Student: The target is a bacterial VOC domain-containing protein: MGAHVIHFEVVGKDGPALQSFYSKVFDWTLDTNNPGGYGMYRPGDGEGIAGGIGASQDGGPGHVTFYVHAEDPEATLRRVEAAGGRVLMPLTEIAPETTIALFADPEGHVVGLM

The starting nanobody is: QVQLQESGGGLVQAGGSLRLSCAASGTTYKIPVMGWYRQAPGKEREFVAAINRVGRTRYADSVKGRFTISRDNAKNTVYLQMNSLKPEDTAVYYCAVLFGGWSGAFSKTYWGQGTQVTVSS

Predicted structure:
Amino acid sequence: MGAHVIHFEVVGKDGPALQSFYSKVFDWTLDTNNPGGYGMYRPGDGEGIAGGIGASQDGGPGHVTFYVHAEDPEATLRRVEAAGGRVLMPLTEIAPETTIALFADPEGHVVGLM
Amino acid sequence: QVQLQESGGGLVQAGGSLRLSCAASGTTYKIPVMGWYRQAPGKEREFVAAINRVGRTRYADSVKGRFTISRDNAKNTVYLQMNSLKPEDTAVYYCAVLFGGWSGAFSKTYWGQGTQVTVSS
């Protein structure tokens, strides 16, 4: 009954440089055809976790994080708080039909939930 | 609902200039990235330019030095100044806005209806 990690994310100051780094190290092909230039990685043959490499769009330093899918995100956020975490952004519609939340674990690492 | 209204397209002679604008409405969320794509007949839609909220820009190689993108955050409006236009710039130009730009996988791109730019030789 464990929830799944469905996406990883690496965001930094120089998106193209990061995208070049990961492509060279791991032989990834990244799809950057979007307004933000975010490099989409999809694992071959259905093994592994999809994710993306890109630039911070707000001038911040970026992050390395992952997103977990929860069947009941509201209940999961309550469990986060009960376990010593902190809700940073409650479930928020960031686009039509797309709702996510962000929380911090007890050591302050930011993790996504959807 | 997000609504995008493009304007400024038209017919121009080669070497001329046009300025496109696109106003976004129907949202309370700040728009992280705004930009332009274009599509010529029989070709796939291609990236032209984008600008984020802090003013960082990206351009396709084919337009660098000729096109300039800018935005007015207070009006949620993006502009594309197109100078030294060539016949190969002829296309439908689409405004594009990206929400949720801190996560590319969960970000959504919204498109305008398009505005025709025709550059005659």

Where do they meet?

Tutor: Numbering each chain sequentially, the site spans target strands carrying His7, Glu9, Tyr67, Ile94 and Met114, and loops around Pro35, Gln57 and Pro96. The binder's CDR3 lies against the strands, while CDR1, CDR2 and framework Tyr37 meet the loops. All structures and outcomes here come from comparing predicted interfaces, not from measurement.

Student: What does P32N do in CDR1?

Tutor: The calculation strongly favors it. Proline only grazes target Gln57, whereas asparagine's amide hydrogen-bonds to it, taking over from binder Asn52. Binder Arg56 also gains a bond to the target's Ser56 backbone. A polar partner seems to suit this loop, and this becomes the working design.

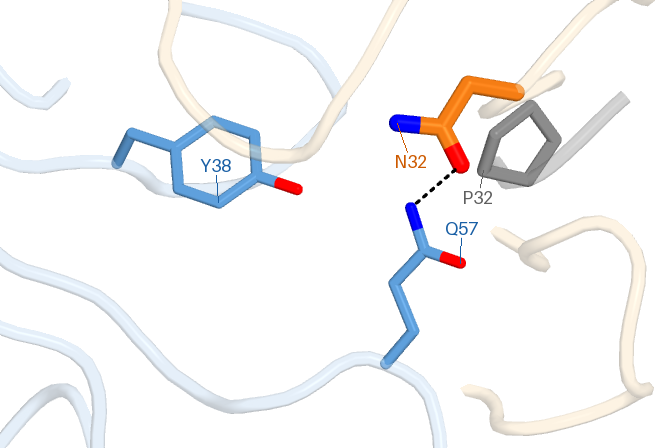
P32N beside target Tyr38 and Gln57, with the old side chain gray, the new one orange and target residues blue. In every panel, a dashed line is a polar contact in that particular model; a bond that most other predictions lack is treated as absent in the text.

Student: And R56S in CDR2 with F106S in CDR3?

Tutor: That pair is disfavored. Ser56 loses arginine's hold on target Ser56 and Asp58. Phe106 lies against target His7, Tyr67, Ile94, Thr98, Ile100 and Met114, but serine reaches only Ile94. Uncovering that largely nonpolar surface probably costs something, though the replacements aren't separated.

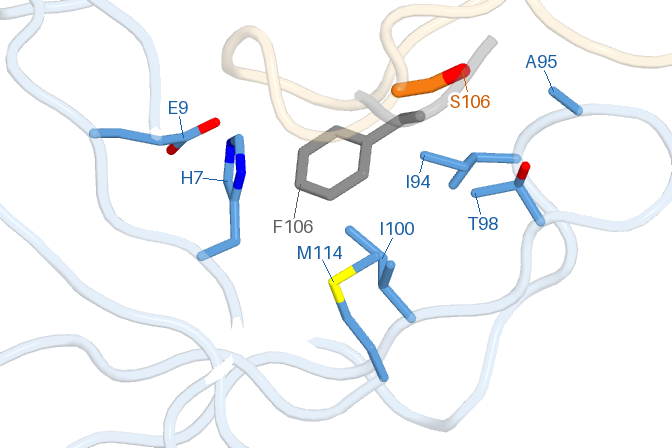
F106S near target His7, Ile94, Ile100 and Met114.

Student: How about G101H and S103Y in CDR3?

Tutor: The calculation disfavors them. His101 rests on target Ile94, which glycine only brushes. Tyr103 trades serine's hydrogen bond to target His7 for packing on Val11 and His63. The added bulk apparently doesn't repay the lost polar contact.

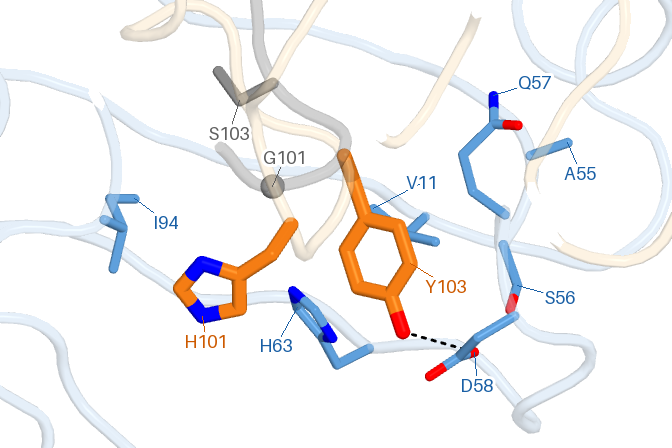
S103Y and G101H near target Val11, His63 and Ile94.

Student: What about A96K with G101A, also in CDR3?

Tutor: They are strongly disfavored, and the binder has no reliable predicted placement. Ala96 sits at the fringe of target Pro35, and Gly101 near target Gln57 and Ile94. Either position may need to stay small, but there are no trustworthy new contacts to show it.

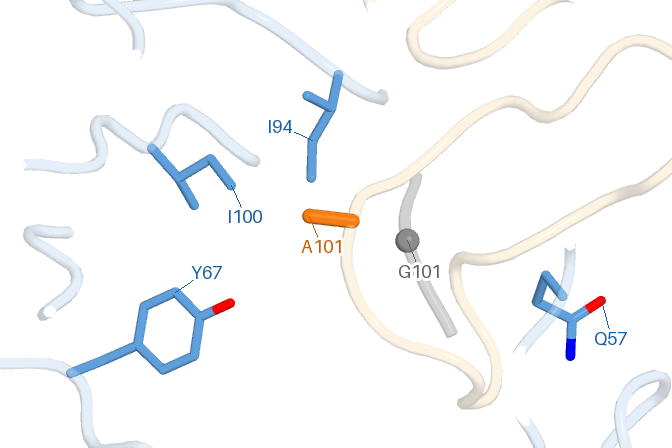
G101A near target Gln57, Tyr67, Ile94 and Ile100.

Student: Suppose CDR3 takes G104F and T109F.

Tutor: That design is heavily disfavored. Phe104 goes beyond glycine's faint contacts, packing on target Val11, Tyr38 and Gln57, with a backbone bond to Glu9. Phe109 adds target Asn34 to threonine's contact with Pro35. But binder Phe106 leaves target Tyr67, Ile94 and Ile100, suggesting that the new bulk displaces the loop.

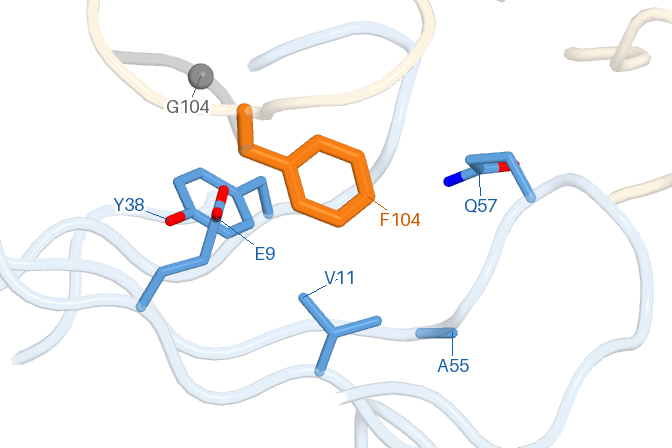
G104F near target Glu9, Val11 and Tyr38, with the old binder laid onto the new pose.

Student: What happens with R56Y and CDR3's L98F?

Tutor: The calculation strongly disfavors them. Tyr56 keeps none of arginine's steady contacts. Leu98 touches target Pro35 and Tyr38, while phenylalanine shifts to Asn34, Pro35 and Gly36. Rigid rings may fit these loops poorly, though either could be responsible.

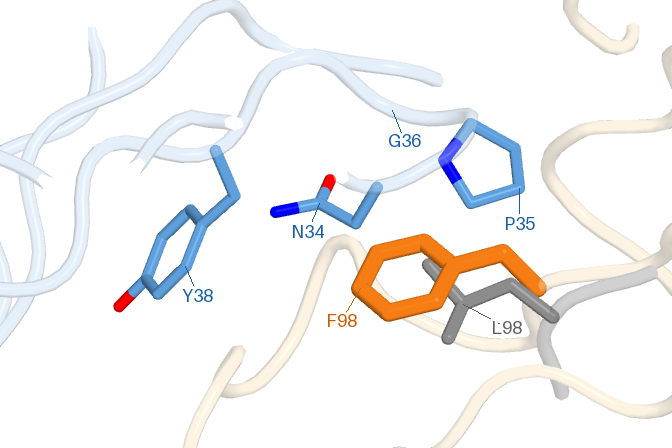
L98F beside target Asn34, Pro35, Gly36 and Tyr38.

Student: And W102Y with T109D in CDR3?

Tutor: These are strongly disfavored. Trp102 packs on target Val11, Tyr38 and Gln57, but the smaller tyrosine only skims the surface. Asp109 nearly lets go of target Pro35, whose nonpolar ring offers a carboxylate little. Both positions give up packing, which plausibly explains the result.

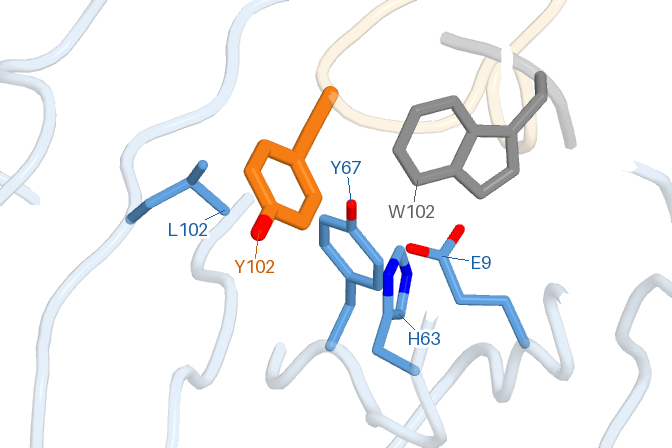
W102Y near target Glu9, His63 and Tyr67, with the old binder laid onto the new pose.

Student: How do R58G in CDR2 and S103Q fare?

Tutor: They are disfavored by a wide margin. Glycine cannot supply Arg58's hydrogen bond to the target's Pro35 backbone. Gln103, although polar, loses serine's bond to target His7 and makes only glancing contacts, perhaps because it is too long.

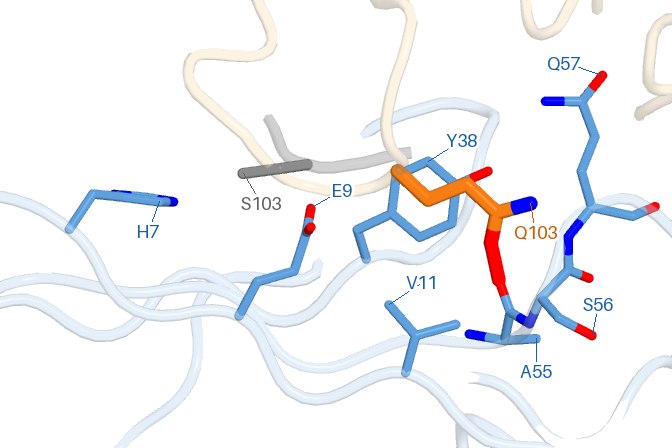
S103Q near target His7, Glu9, Val11 and Gln57.

Student: What about L98E with T109F?

Tutor: The calculation favors this pair. Glu98 keeps leucine's contact with target Pro35 and adds a hydrogen bond to the Gly36 backbone. Phe109 again covers target Asn34 and Pro35, and binder Lys108 engages target Ala95 and Pro96. Neither replacement earns sole credit, but Phe109's presence here casts suspicion on G104F earlier. Both enter the working design.

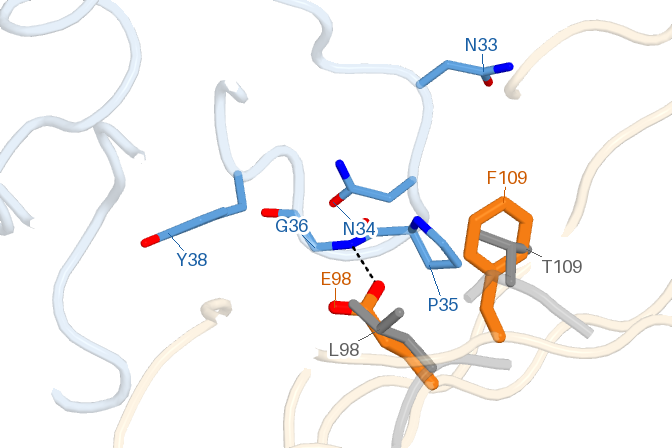
L98E and T109F beside target Asn34, Pro35 and Gly36.

Student: What do F99L and Y110L do in CDR3?

Tutor: Together they are disfavored. Phe99 spans target Ala95 and Pro96, whereas leucine reaches only Ala95. Leu110 loses tyrosine's light touch on that same proline. Aromatic rings often stack well on proline, so their removal may be the cost.

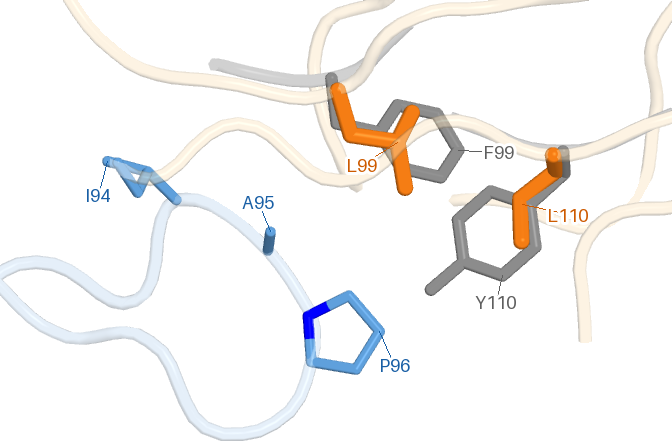
F99L and Y110L beside target Ile94, Ala95 and Pro96.

Student: And Y29R in CDR1 with R58H?

Tutor: The calculation strongly disfavors them and finds no dependable arrangement for the complex. In the working design, Tyr29 hydrogen-bonds to target Glu93 and lies along Glu93 through Pro96, while Arg58 bonds to the target's Pro35 backbone. Disturbing both may remove too much support.

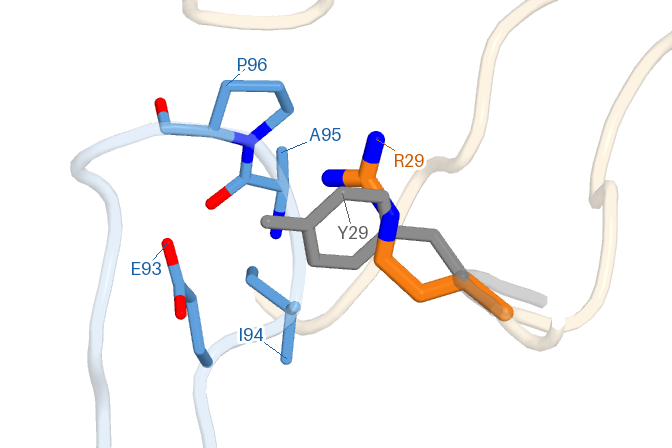
Y29R near target Glu93 through Pro96, with the variant laid onto the earlier design's pose.

Student: What about S103G alone?

Tutor: It is strongly disfavored. Serine now hydrogen-bonds to target Glu9, which glycine's missing side chain cannot do, and binder Trp102 slips off target His63 and Val110. Taken with the tyrosine and glutamine designs, this suggests that a small hydroxyl side chain holds CDR3 in place.

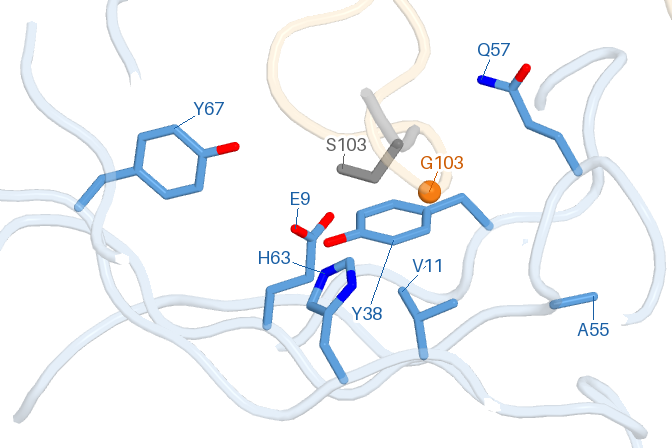
S103G near target Glu9, Tyr38 and Gln57.

Student: How does V33W in CDR1 do with F109Y?

Tutor: That combination is favored. Trp33 meets target Pro35 and Gly36 as valine does, but with a broader face. Tyr109 preserves phenylalanine's packing and adds a hydrogen bond to the target's Asn33 backbone. Either could supply the gain, and the working design takes both.

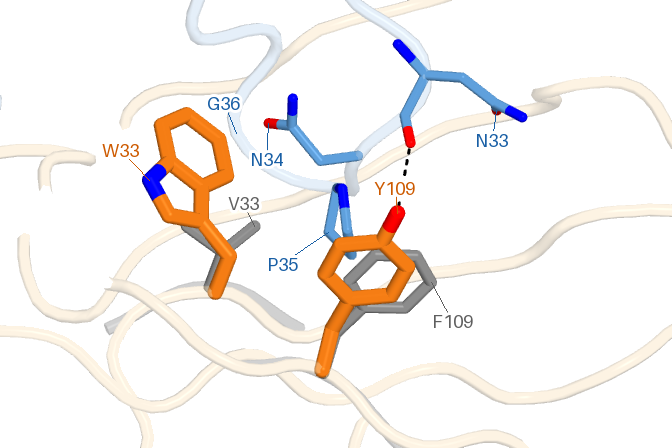
F109Y and V33W beside target Asn33 through Gly36.

Student: Then what does Y109L do?

Tutor: The calculation disfavors it. Leucine retains target Pro35 but loses Asn34 and the bond to Asn33. Binder Glu98 and Lys108 lose their bonds to the target backbone too. Hydrophobicity alone seems insufficient here, with tyrosine's ring and hydroxyl fitting better.

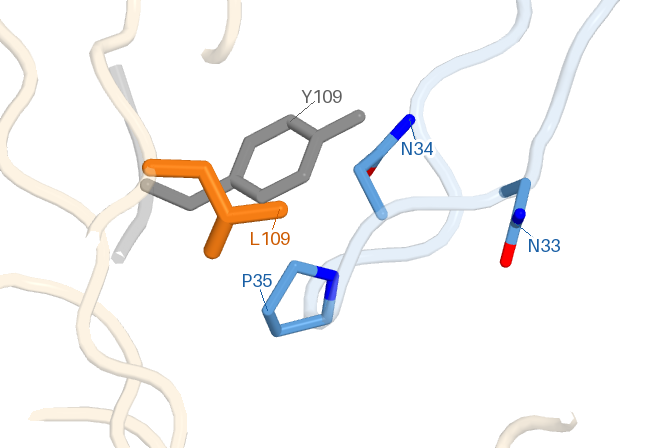
Y109L beside target Asn33, Asn34 and Pro35.

Student: And Y29S with N52S in CDR2?

Tutor: This design is disfavored. Ser29 gives up tyrosine's contacts along target Glu93 through Pro96, and Ser52 loses asparagine's bond to the target's Gln57 backbone. Both serines are probably too short, and new hydrogen bonds from CDR3 don't make up the difference.

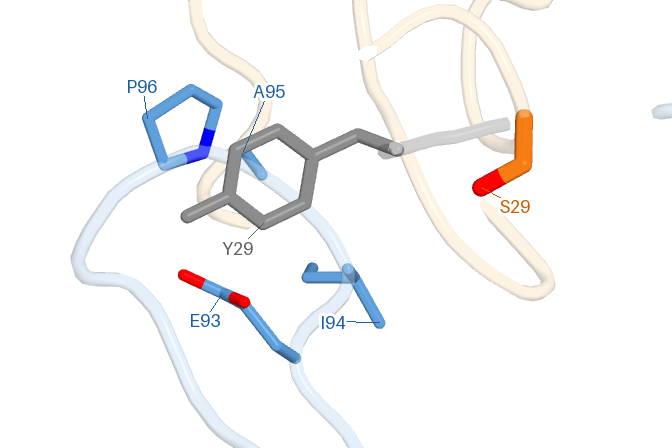
Y29S beside target Glu93 through Pro96.

Student: What happens with G100L in CDR3?

Tutor: It is heavily disfavored. Glycine just brushes target Ile94, and leucine just brushes target Gln57, while binder Trp102 and Ala105 rearrange. The contacts explain little of so large an effect; the loop may need glycine's backbone freedom.

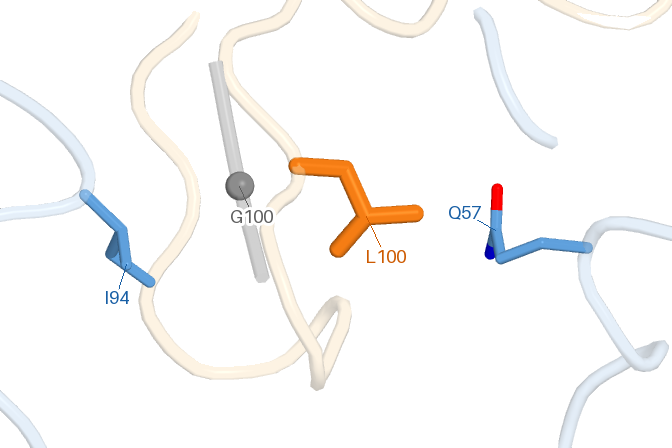
G100L near target Gln57 and Ile94.

Student: How about E98D with Y110R?

Tutor: The calculation strongly disfavors them. Asp98 still touches target Pro35 but loses the Gly36 bond, plausibly because it is shorter. Arg110, like tyrosine, hardly meets target Pro96. Binder Trp102 also loses its bond to target Tyr67, so the disturbance spreads along CDR3.

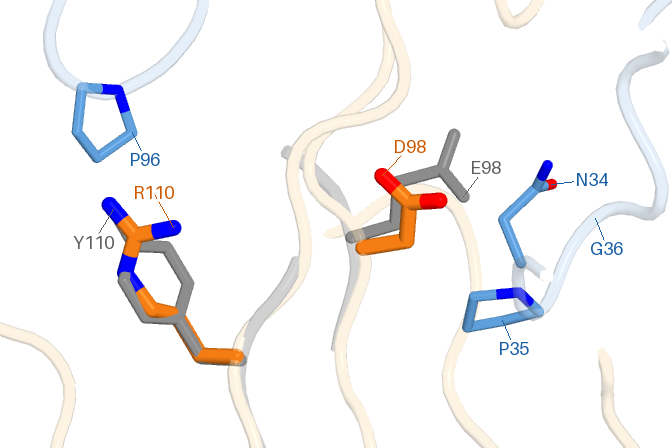
E98D and Y110R near target Pro35, Gly36 and Pro96.

Student: And R56L alone?

Tutor: It is neither favored nor disfavored. Leucine gives up arginine's bond to the target's Ser56 backbone but packs on Gln57 and Asp58. Charge therefore seems dispensable; staying in contact, which serine and tyrosine don't manage, may matter more. The working design keeps arginine.

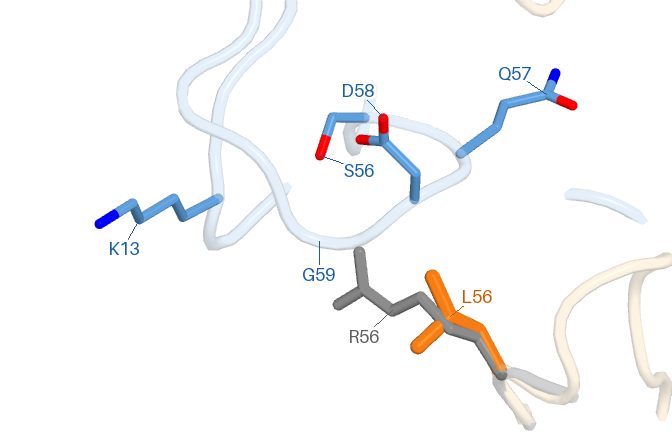
R56L beside target Ser56, Gln57 and Asp58.

Student: What about Y29L with R58E?

Tutor: They are strongly disfavored. Leu29 keeps some packing but loses target Ile94 and the hydrogen bond to Glu93. Glu58 makes no lasting contact, and its carboxylate cannot donate a bond to the target's Pro35 backbone as arginine does. The blame can't be divided.

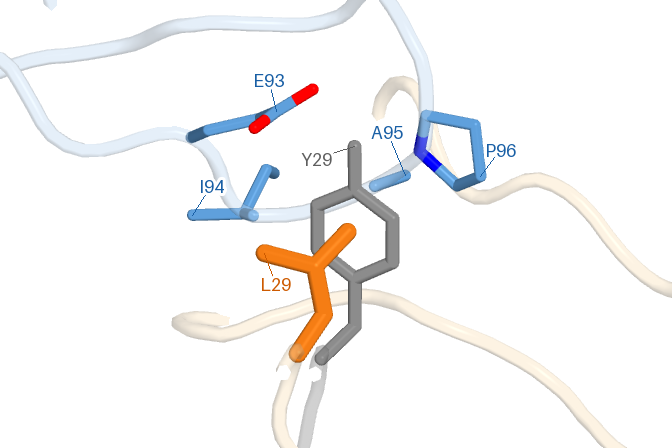
Y29L beside target Glu93 through Pro96.

Student: Which design is best overall?

Tutor: The one carrying P32N, V33W, L98E and T109Y. It is strongly favored over the start, with a confidently predicted interface: QVQLQESGGGLVQAGGSLRLSCAASGTTYKINWMGWYRQAPGKEREFVAAINRVGRTRYADSVKGRFTISRDNAKNTVYLQMNSLKPEDTAVYYCAVEFGGWSGAFSKYYWGQGTQVTVSS

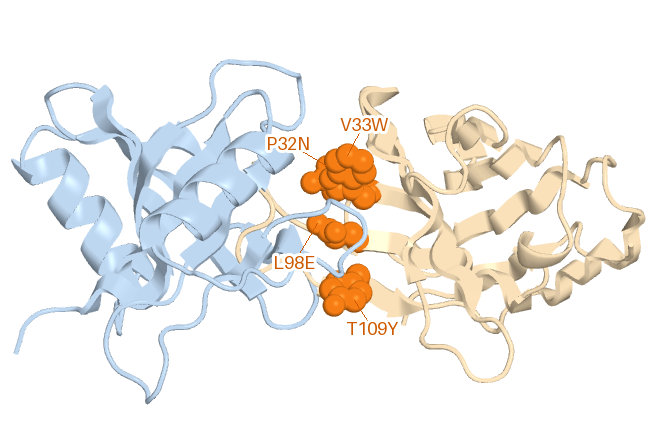
The final complex, with the target pale blue, the binder pale orange and side chains that differ from the start as orange spheres.

Student: So what does this target want from a binder?

Tutor: Around target Pro35, the predictions favor packing combined with hydrogen bonds to the loop's backbone: binder Trp33 and Tyr109 provide rings, while Glu98 and Arg58 provide long polar side chains. They favor an amide at binder position 32 for target Gln57, and a small hydroxyl at 103 for target Glu9. Binder aromatics Tyr29 and Phe99 cover the stretch near target Pro96, while Trp102 and Phe106 cover the strands. Position 56 tolerates arginine or leucine.

The predictions go against shrinking those aromatics, altering Ser103 or Arg58, and adding bulk at the CDR3 glycines 100, 101 and 104. The evidence is clearest for binder positions 32, 100, 103 and 109, each of which has a replacement on its own; most of the other preferences are inferred from pairs.